# Mutating a minibinder against a DUF86 domain-containing protein

The target, a DUF86 domain-containing protein from Actinomycetota: MVRRPPGPAHPGPRVRGTDRPPGLGVIDPGRVRAKLRLLRRYRARLARLAALPRETYVAEHDFEGRYAVQAAAQACLYLANHVIASEGWPPAADFRDSFSRLEEQAVIDAELAERMRALAGQRNLLVHLYGEVDDALVHAFLQDGLADLDRFARAVAALMDEPPSQ

The starting binder, 66 residues in three helices: MKKEFKDYTFEELVDLASKNPQVLHEVVQKSGEDPDFSTKKLLKKFVREHYEELLKALNEFLNSQQ

Predicted structure:
């Protein structure tokens, strides 16, 4: 039995327009696409919750909102950390720092980074301070925060993007 | 010292899942399902269907807190 040789040599490495350290920086499009789809799904659920009157939300939808905010934030965190690791950038120290790292590398602008750090703060309350969560404030957060999810999703998609021919 | 595995009752597990949505979400993602948690009845349905996975995940999480 003879092992098949590798395919023909290529005329040099091809990278996404920049020279990157070894062991980097192939963004996994399947993982990114799956997380973007998940984020879009929670974004849609949050939009329905945001449209409810505050009293209805607080009385009847508090768990759904807490869960969907946390789930959306986790999808954003996964995406941010995947990009950081794939690009070989310094690892983030915590959830908020992940978005600061993306700002430093110009993946997202300063305004969006500040908004995403606020989302990280909201997620941290839901995870670490469960009994202190004010559901009226979660509902208020949804009134302006959903567009930031869309902006973040577009920024990540652009990084993996070779523009489609169509 | 490490904390031991605790065999939470169904009602205890529902309460812990509702208070730890990040752990619940891990189990949801692993399941490949897209559950609707708009009511407590639907949360209880998911907890019943995924009892052992959630029990393990919550024990691991709570023990990691010290």
């Amino acid at each position: 039995m003879v092992r098949r040789p590798p395919g023909p040599a290529h005329p040099g490495p091809r990278v996404r327009g920049t020279d990157r350290p070894p062991g980097l920086g192939v963004i996994d499009p399947g993982r990114v696409r799956a997380k973007l789809r998940l984020l879009r799904r929670y974004r849609a659920r949050l939009a329905r919750l945001a449209a409810l009157p505050r009293e209805t939300y607080v009385a009847e939808h508090d768990f759904e909102g807490r869960y969907a905010v946390q789930a959306a934030a986790q999808a954003c965190l996964y995406l941010a950390n995947h990009v950081i690791a794939s690009e070989g950038w310094p690892p983030a120290a915590d959830f908020r720092d992940s978005f600061s790292r993306l700002e430093e590398q110009a993946v997202i602008d300063a305004e969006l980074a500040e908004r995403m750090r606020a989302l990280a703060g909201q997620r941290n309350l839901l995870v670490h301070l469960y009994g202190e969560v004010d559901d009226a404030l979660v509902h208020a957060f949804l009134q302006d925060g959903l567009a930031d999810l869309d902006r973040f999703a577009r920024a990540v998609a652009a990084l993996m993007d070779e523009p489609p021919s169509q | 010292m490490k904390k031991e595995f605790k065999d939470y009752t169904f009602e205890e597990l529902v309460d812990l899942a509702s208070k730890n949505p990040q752990v619940l979400h891990e189990v949801v993602q692993k399941s490949g399902e897209d559950p609707d948690f708009s009511t407590k009845k639907l949360l209880k349905k998911f907890v019943r269907e995924h009892y052992e996975e959630l029990l393990k995940a919550l024990n691991e999480f709570l023990n990691s807190q010290q």

The target's site was mostly helical, with aromatic Phe63 and Tyr67 flanked by basic Arg41 and Arg45, acidic Glu64, and polar Gln70 and Gln74. All structures and binding outcomes here were computed, not measured. Each mutant was made from the baseline, the best binder at that point.

## Gln22 to Gly, Gln29 to Arg, Pro35 to Ser, Phe37 to Met

In helix 2, Gln22 touched target Gln70 and Val127, and Gln29 hydrogen-bonded to target Lys35. In the following loop, Pro35's backbone bonded to target Arg45, and Phe37 lay against target Phe63 and Tyr67. With these mutations, the predicted complex weakened sharply. No reliable pose emerged; glycine may have loosened the helix, or arginine repelled the lysine.

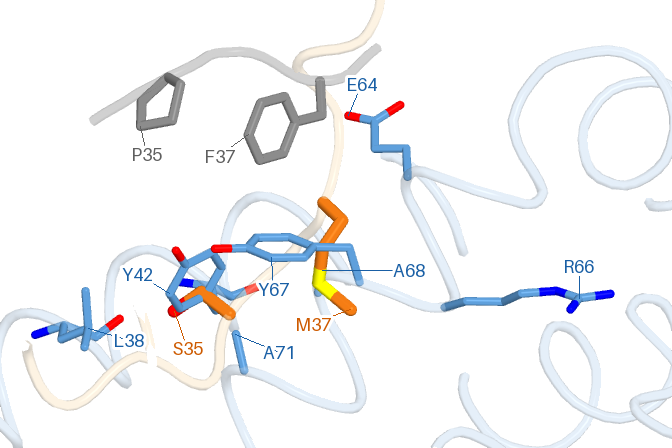
Phe37 to Met and Pro35 to Ser overlaid on the baseline pose near target Tyr42 and Tyr67, with old side chains gray, new ones orange and target residues blue. Dashes in these pictures mark polar contacts in a single prediction; the text counts only contacts that most of the models share.

## Lys19 to Arg, Gln22 to Arg, Val28 to Ile, Ser38 to Glu

Lys19, in helix 1, met target Tyr130, and Gln22 met target Gln70 and Val127. Val28 in helix 2 grazed target Tyr67, and loop residue Ser38 grazed target Glu60 and Glu64. Predicted binding worsened greatly, leaving the pose uncertain. Placing glutamate beside those acids was one plausible cause.

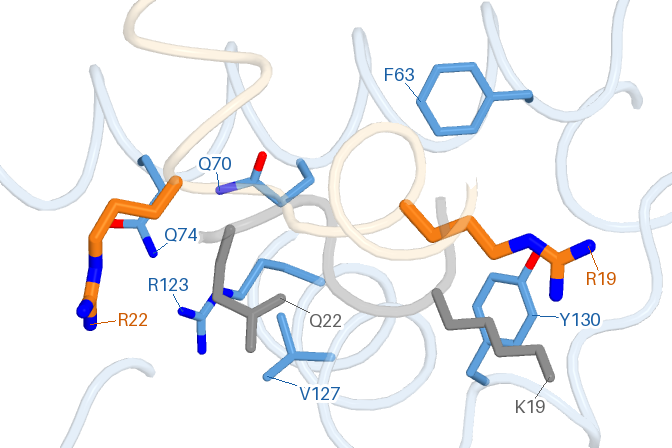
Gln22 to Arg and Lys19 to Arg overlaid on the baseline pose near target Gln70, Val127 and Tyr130.

## Leu24 to Ile, His25 to Phe, Phe37 to Pro, Ser38 to Pro

Leu24, in helix 2, shared target Phe63 and Tyr67 with Phe37, while Ser38 was peripheral. His25 hydrogen-bonded to target Tyr67 and also touched target Tyr42, Gln70, Ala71 and Gln74. The computed verdict was much reduced binding, without a dependable pose. Consecutive prolines may have distorted the loop.

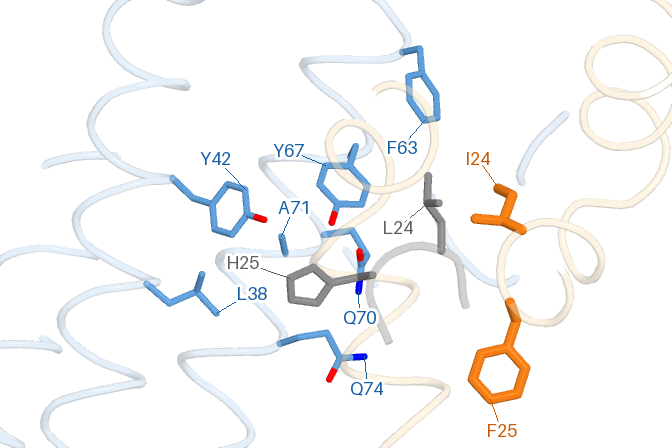
His25 to Phe and Leu24 to Ile overlaid on the baseline pose near target Phe63, Tyr67 and Ala71.

## Pro35 to Asp

Pro35 offered a backbone hydrogen bond to target Arg45. The mutant underperformed the baseline in predicted binding and could not be placed reliably. Although aspartate might have suited the nearby arginines, proline's rigidity perhaps mattered more.

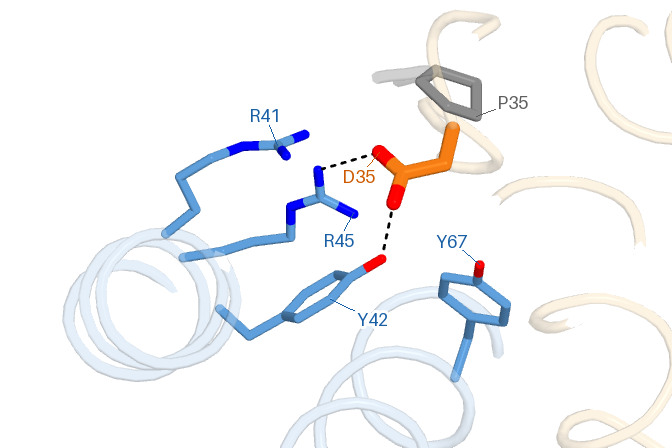
Pro35 to Asp beside target Arg41 and Arg45.

## Asp15 to Glu, Phe37 to Leu, Leu42 to Ala, Tyr51 to Arg

Asp15 in helix 1 and Leu42 and Tyr51 in helix 3 had no lasting target contact; Phe37 covered target Phe63 and Tyr67. Carrying these mutations, the binder was predicted to bind far worse, with no settled pose. Losing the Phe37 ring was a suspect, though effects on the fold were also possible.

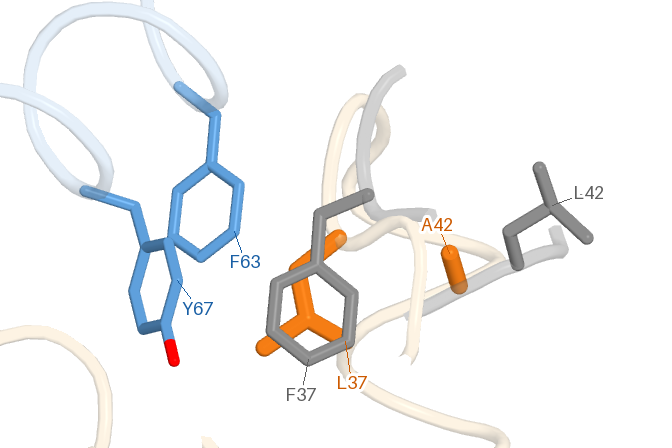
Phe37 to Leu and Leu42 to Ala, with target Phe63 and Tyr67.

## Leu43 to Ile

Leu43, in helix 3, rested against target Phe63. Predicted affinity fell steeply, and the pose became unreliable. Since isoleucine is equally hydrophobic but branches nearer the backbone, shape probably mattered here.

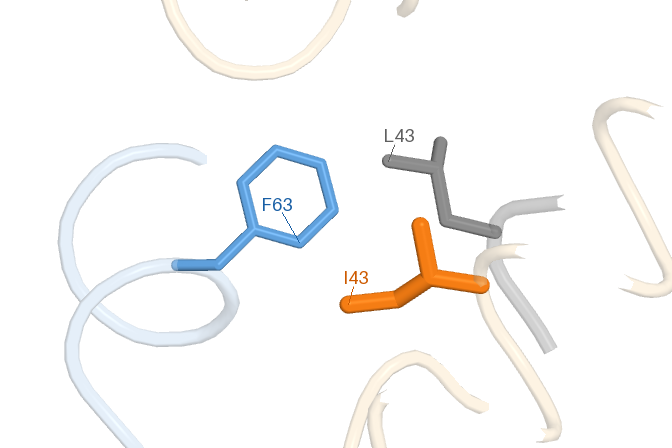
Leu43 to Ile beside target Phe63.

## Lys19 to Arg, Pro21 to Tyr, Ser38 to Met, Leu43 to Arg

On the target, Lys19 touched Tyr130, Pro21 of helix 2 touched Tyr67, Ser38 brushed Glu60 and Glu64, and Leu43 met Phe63. Owing to these mutations, the modelled complex weakened greatly and lost its defined pose. Charge at hydrophobic position 43 or bulk at 21 could have been responsible.

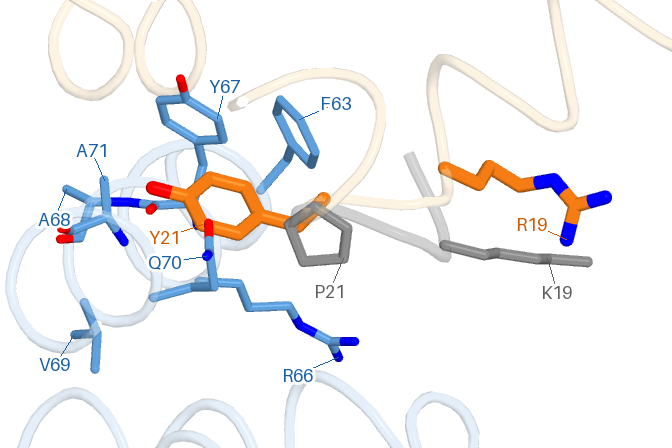
Pro21 to Tyr and Lys19 to Arg overlaid on the baseline pose near target Arg66, Tyr67 and Gln70.

## Ser38 to Leu

Ser38 only skimmed target Glu60 and Glu64. Predicted binding with leucine worsened sharply, and no trustworthy pose remained. Such light contacts did not explain the loss, though the loop may have needed a small or polar residue.

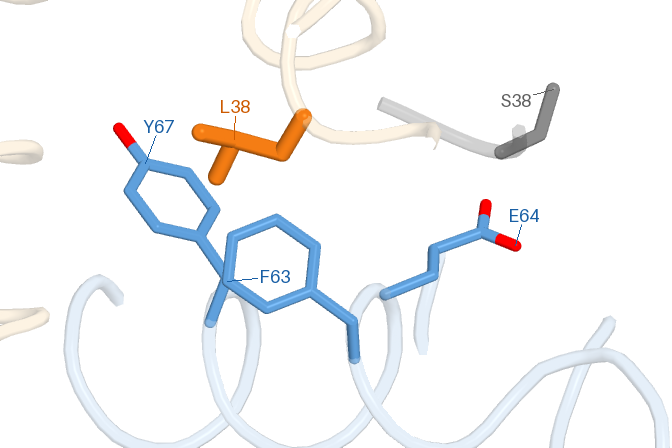
Ser38 to Leu overlaid on the baseline pose near target Phe63, Glu64 and Tyr67.

## Ala17 to His, Pro21 to Ile, His25 to Ser, Pro35 to Glu

Ala17, in helix 1, grazed target Phe63. Pro21 and His25 met target Tyr67, and Pro35 bonded to target Arg45. The prediction was far weaker binding, with placement unresolved. Serine probably could not fill histidine's broad footprint, and both prolines were gone as well.

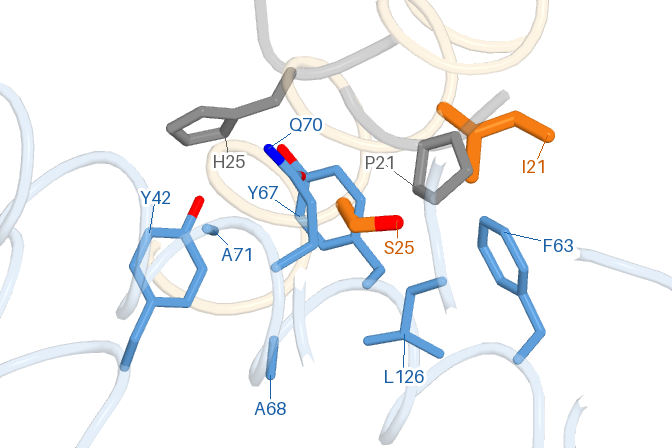
His25 to Ser and Pro21 to Ile overlaid on the baseline pose near target Tyr67, Gln70 and Ala71.

## Phe37 to Lys, Leu43 to Tyr

Both original residues contacted target Phe63, and Phe37 also reached target Tyr67. This mutant fell far short of the baseline in predicted binding and lacked a convincing pose. A charge or a hydroxyl may have been costly to bury against these rings.

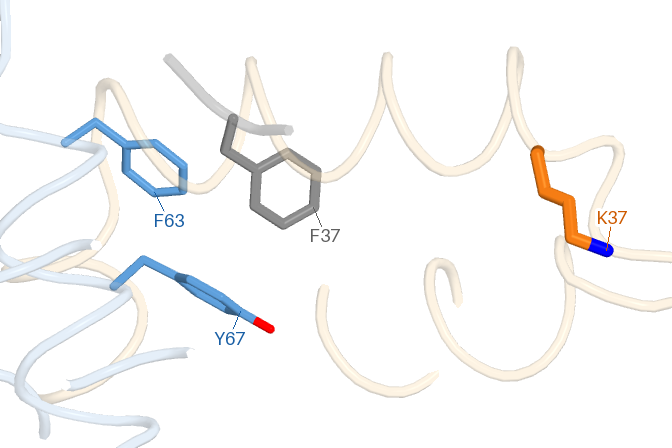
Phe37 to Lys overlaid on the baseline pose near target Phe63 and Tyr67.

## Lys19 to Arg, Asp34 to Leu, Pro35 to Lys, Phe37 to Tyr

Loop residue Asp34 formed salt bridges with target Arg41 and Arg45, and Pro35 also bonded to that Arg45. Lys19 touched target Tyr130, and Phe37 target Phe63 and Tyr67. So mutated, the binder was expected to bind far worse, with no credible pose. Removing an acid and adding a base likely suited the arginines poorly.

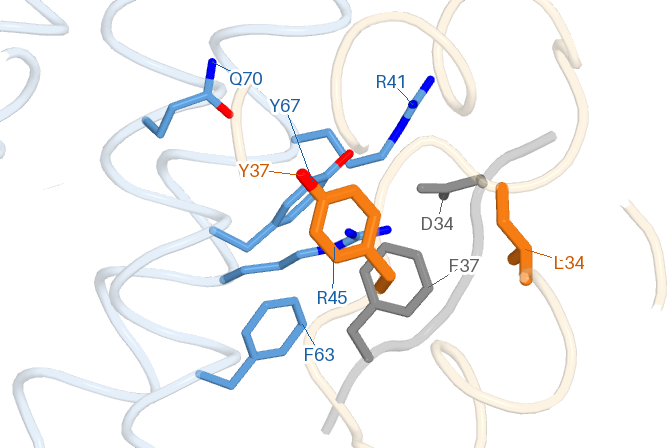
Asp34 to Leu and Phe37 to Tyr overlaid on the baseline pose near target Arg41, Arg45 and Tyr67.

## Leu43 to Phe

Leu43's partner was target Phe63. For this mutant, predicted affinity rose, and it became the baseline. Phe43 kept that partner while the pose shifted: binder Ser18 gained hydrogen bonds to target Arg66, and Pro21 packed against the same arginine. Binder Lys19, Leu24 and His25 lost target Tyr130, Phe63 and Tyr42, respectively. A flat ring probably matched Phe63 better than either leucine or isoleucine.

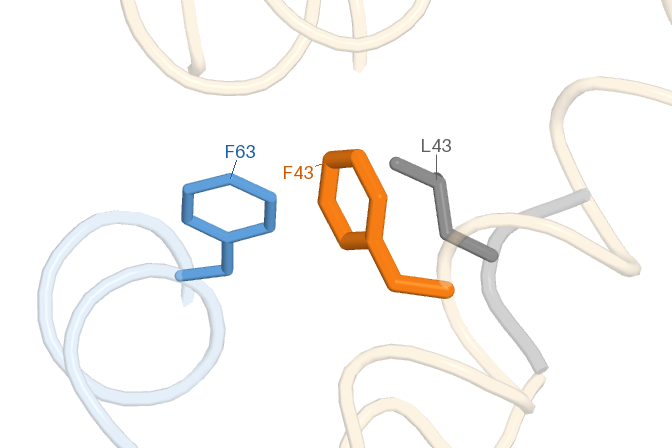
Leu43 to Phe beside target Phe63.

## Asn20 to Asp, Leu62 to Ile

Asn20, in the first connecting loop, and Leu62, in helix 3, both touched target Tyr130 in the shifted pose. With these mutations, the predicted complex weakened severely and its pose was unclear. The new charge may have been unwelcome there, but neither mutation was tested alone.

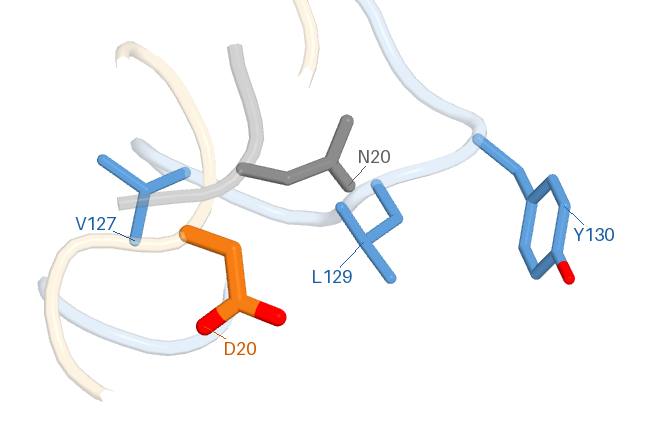
Asn20 to Asp near target Val127, Leu129 and Tyr130.

## His25 to Tyr, Leu62 to Phe

His25 hydrogen-bonded to target Tyr67 and packed against it and target Ala71; Leu62 touched target Tyr130. Predicted binding improved, and both mutations were carried forward. Tyr25 gave up the hydrogen bond but spanned target Tyr67, Ala71 and Gln74, while Phe62 had no persistent target contact. Broader packing at 25 was a plausible reason, although Phe62 could have helped through the fold.

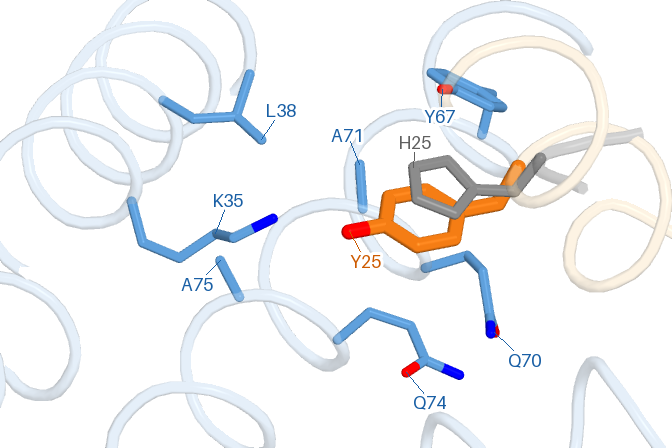
His25 to Tyr near target Tyr67, Ala71 and Gln74.

## Phe5 to Tyr, Gln22 to Phe, Leu24 to Met, Leu42 to Ala

Phe5, in the N-terminal loop, and Leu42 had no regular target partner. Gln22 touched target Gln70 and Val127, and Leu24 touched target Tyr67. The computed verdict was improved binding, and all four joined the baseline.

Phe22 packed against target Gln74 and Asn124, with a backbone hydrogen bond to the latter. Met24 stayed on target Tyr67, while Tyr5 and Ala42 remained off the interface. Binder Lys40 gained target Glu60, but Asp34 lost its bridge to target Arg45, Phe37 lost contact with target Glu64, and Asp36 came close to that like-charged residue. The new ring at 22 may have outweighed these costs, though it was never tested alone.

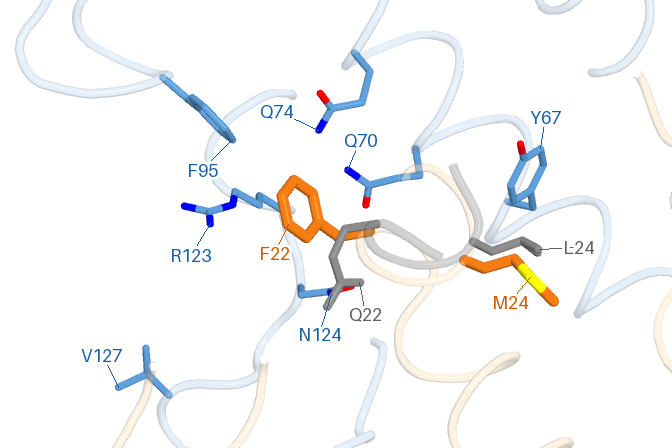
Gln22 to Phe and Leu24 to Met near target Tyr67, Gln74 and Asn124.

## Asn20 to Met, Pro21 to Asn, Met24 to Asp, Phe43 to Ile

On the target, Asn20 brushed Asn124 and Gly131, Pro21 met Arg66 and Gln70, Met24 met Tyr67, and Phe43 met Phe63. The mutant greatly underperformed the baseline in predicted binding and had no reliable pose. Isoleucine at 43 had already fared badly alone, and aspartate probably suited Tyr67 poorly.

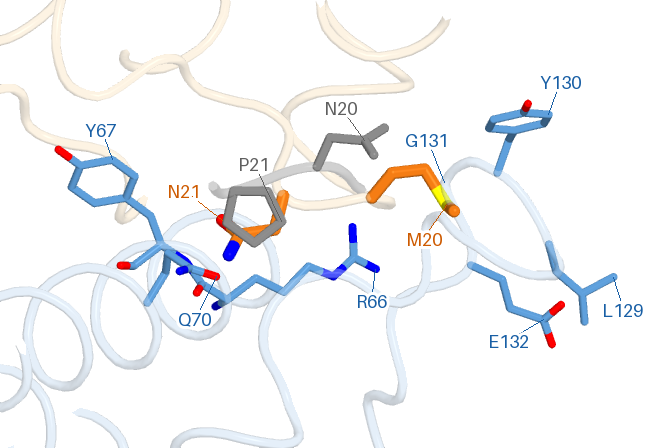
Pro21 to Asn and Asn20 to Met overlaid on the baseline pose near target Arg66, Gln70 and Gly131.

## The final binder and its interface

The best design combined Tyr5, Phe22, Met24, Tyr25, Ala42, Phe43 and Phe62. It had a confidently modelled interface and was predicted to bind far better than the start.

Its sequence: MKKEYKDYTFEELVDLASKNPFVMYEVVQKSGEDPDFSTKKAFKKFVREHYEELLKALNEFFNSQQ

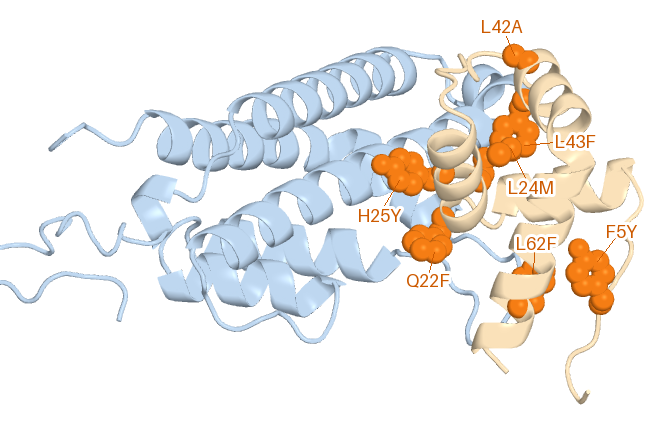
The final complex, with the target pale blue, the binder pale orange and mutated side chains as orange spheres.

The predictions favored aromatic and hydrophobic coverage of the target's two rings: binder Phe43 on Phe63, and Met24, Tyr25, Val28 and Phe37 on Tyr67. Rings at binder positions 22 and 25 also reached target Gln74, though each arrived with other mutations.

Around this core, the favored design kept Ser18 and Pro21 against target Arg66, and acidic Asp34 against target Arg41. Small, polar Ser38 made a backbone hydrogen bond to target His61, and basic Lys40 paired with target Asp62.

The clearest changes to avoid were isoleucine at 43, leucine at 38 and aspartate at 35, each predicted to weaken binding alone. Replacing Phe37 or putting charges against the target's rings also looked unfavorable, but only in combined mutants.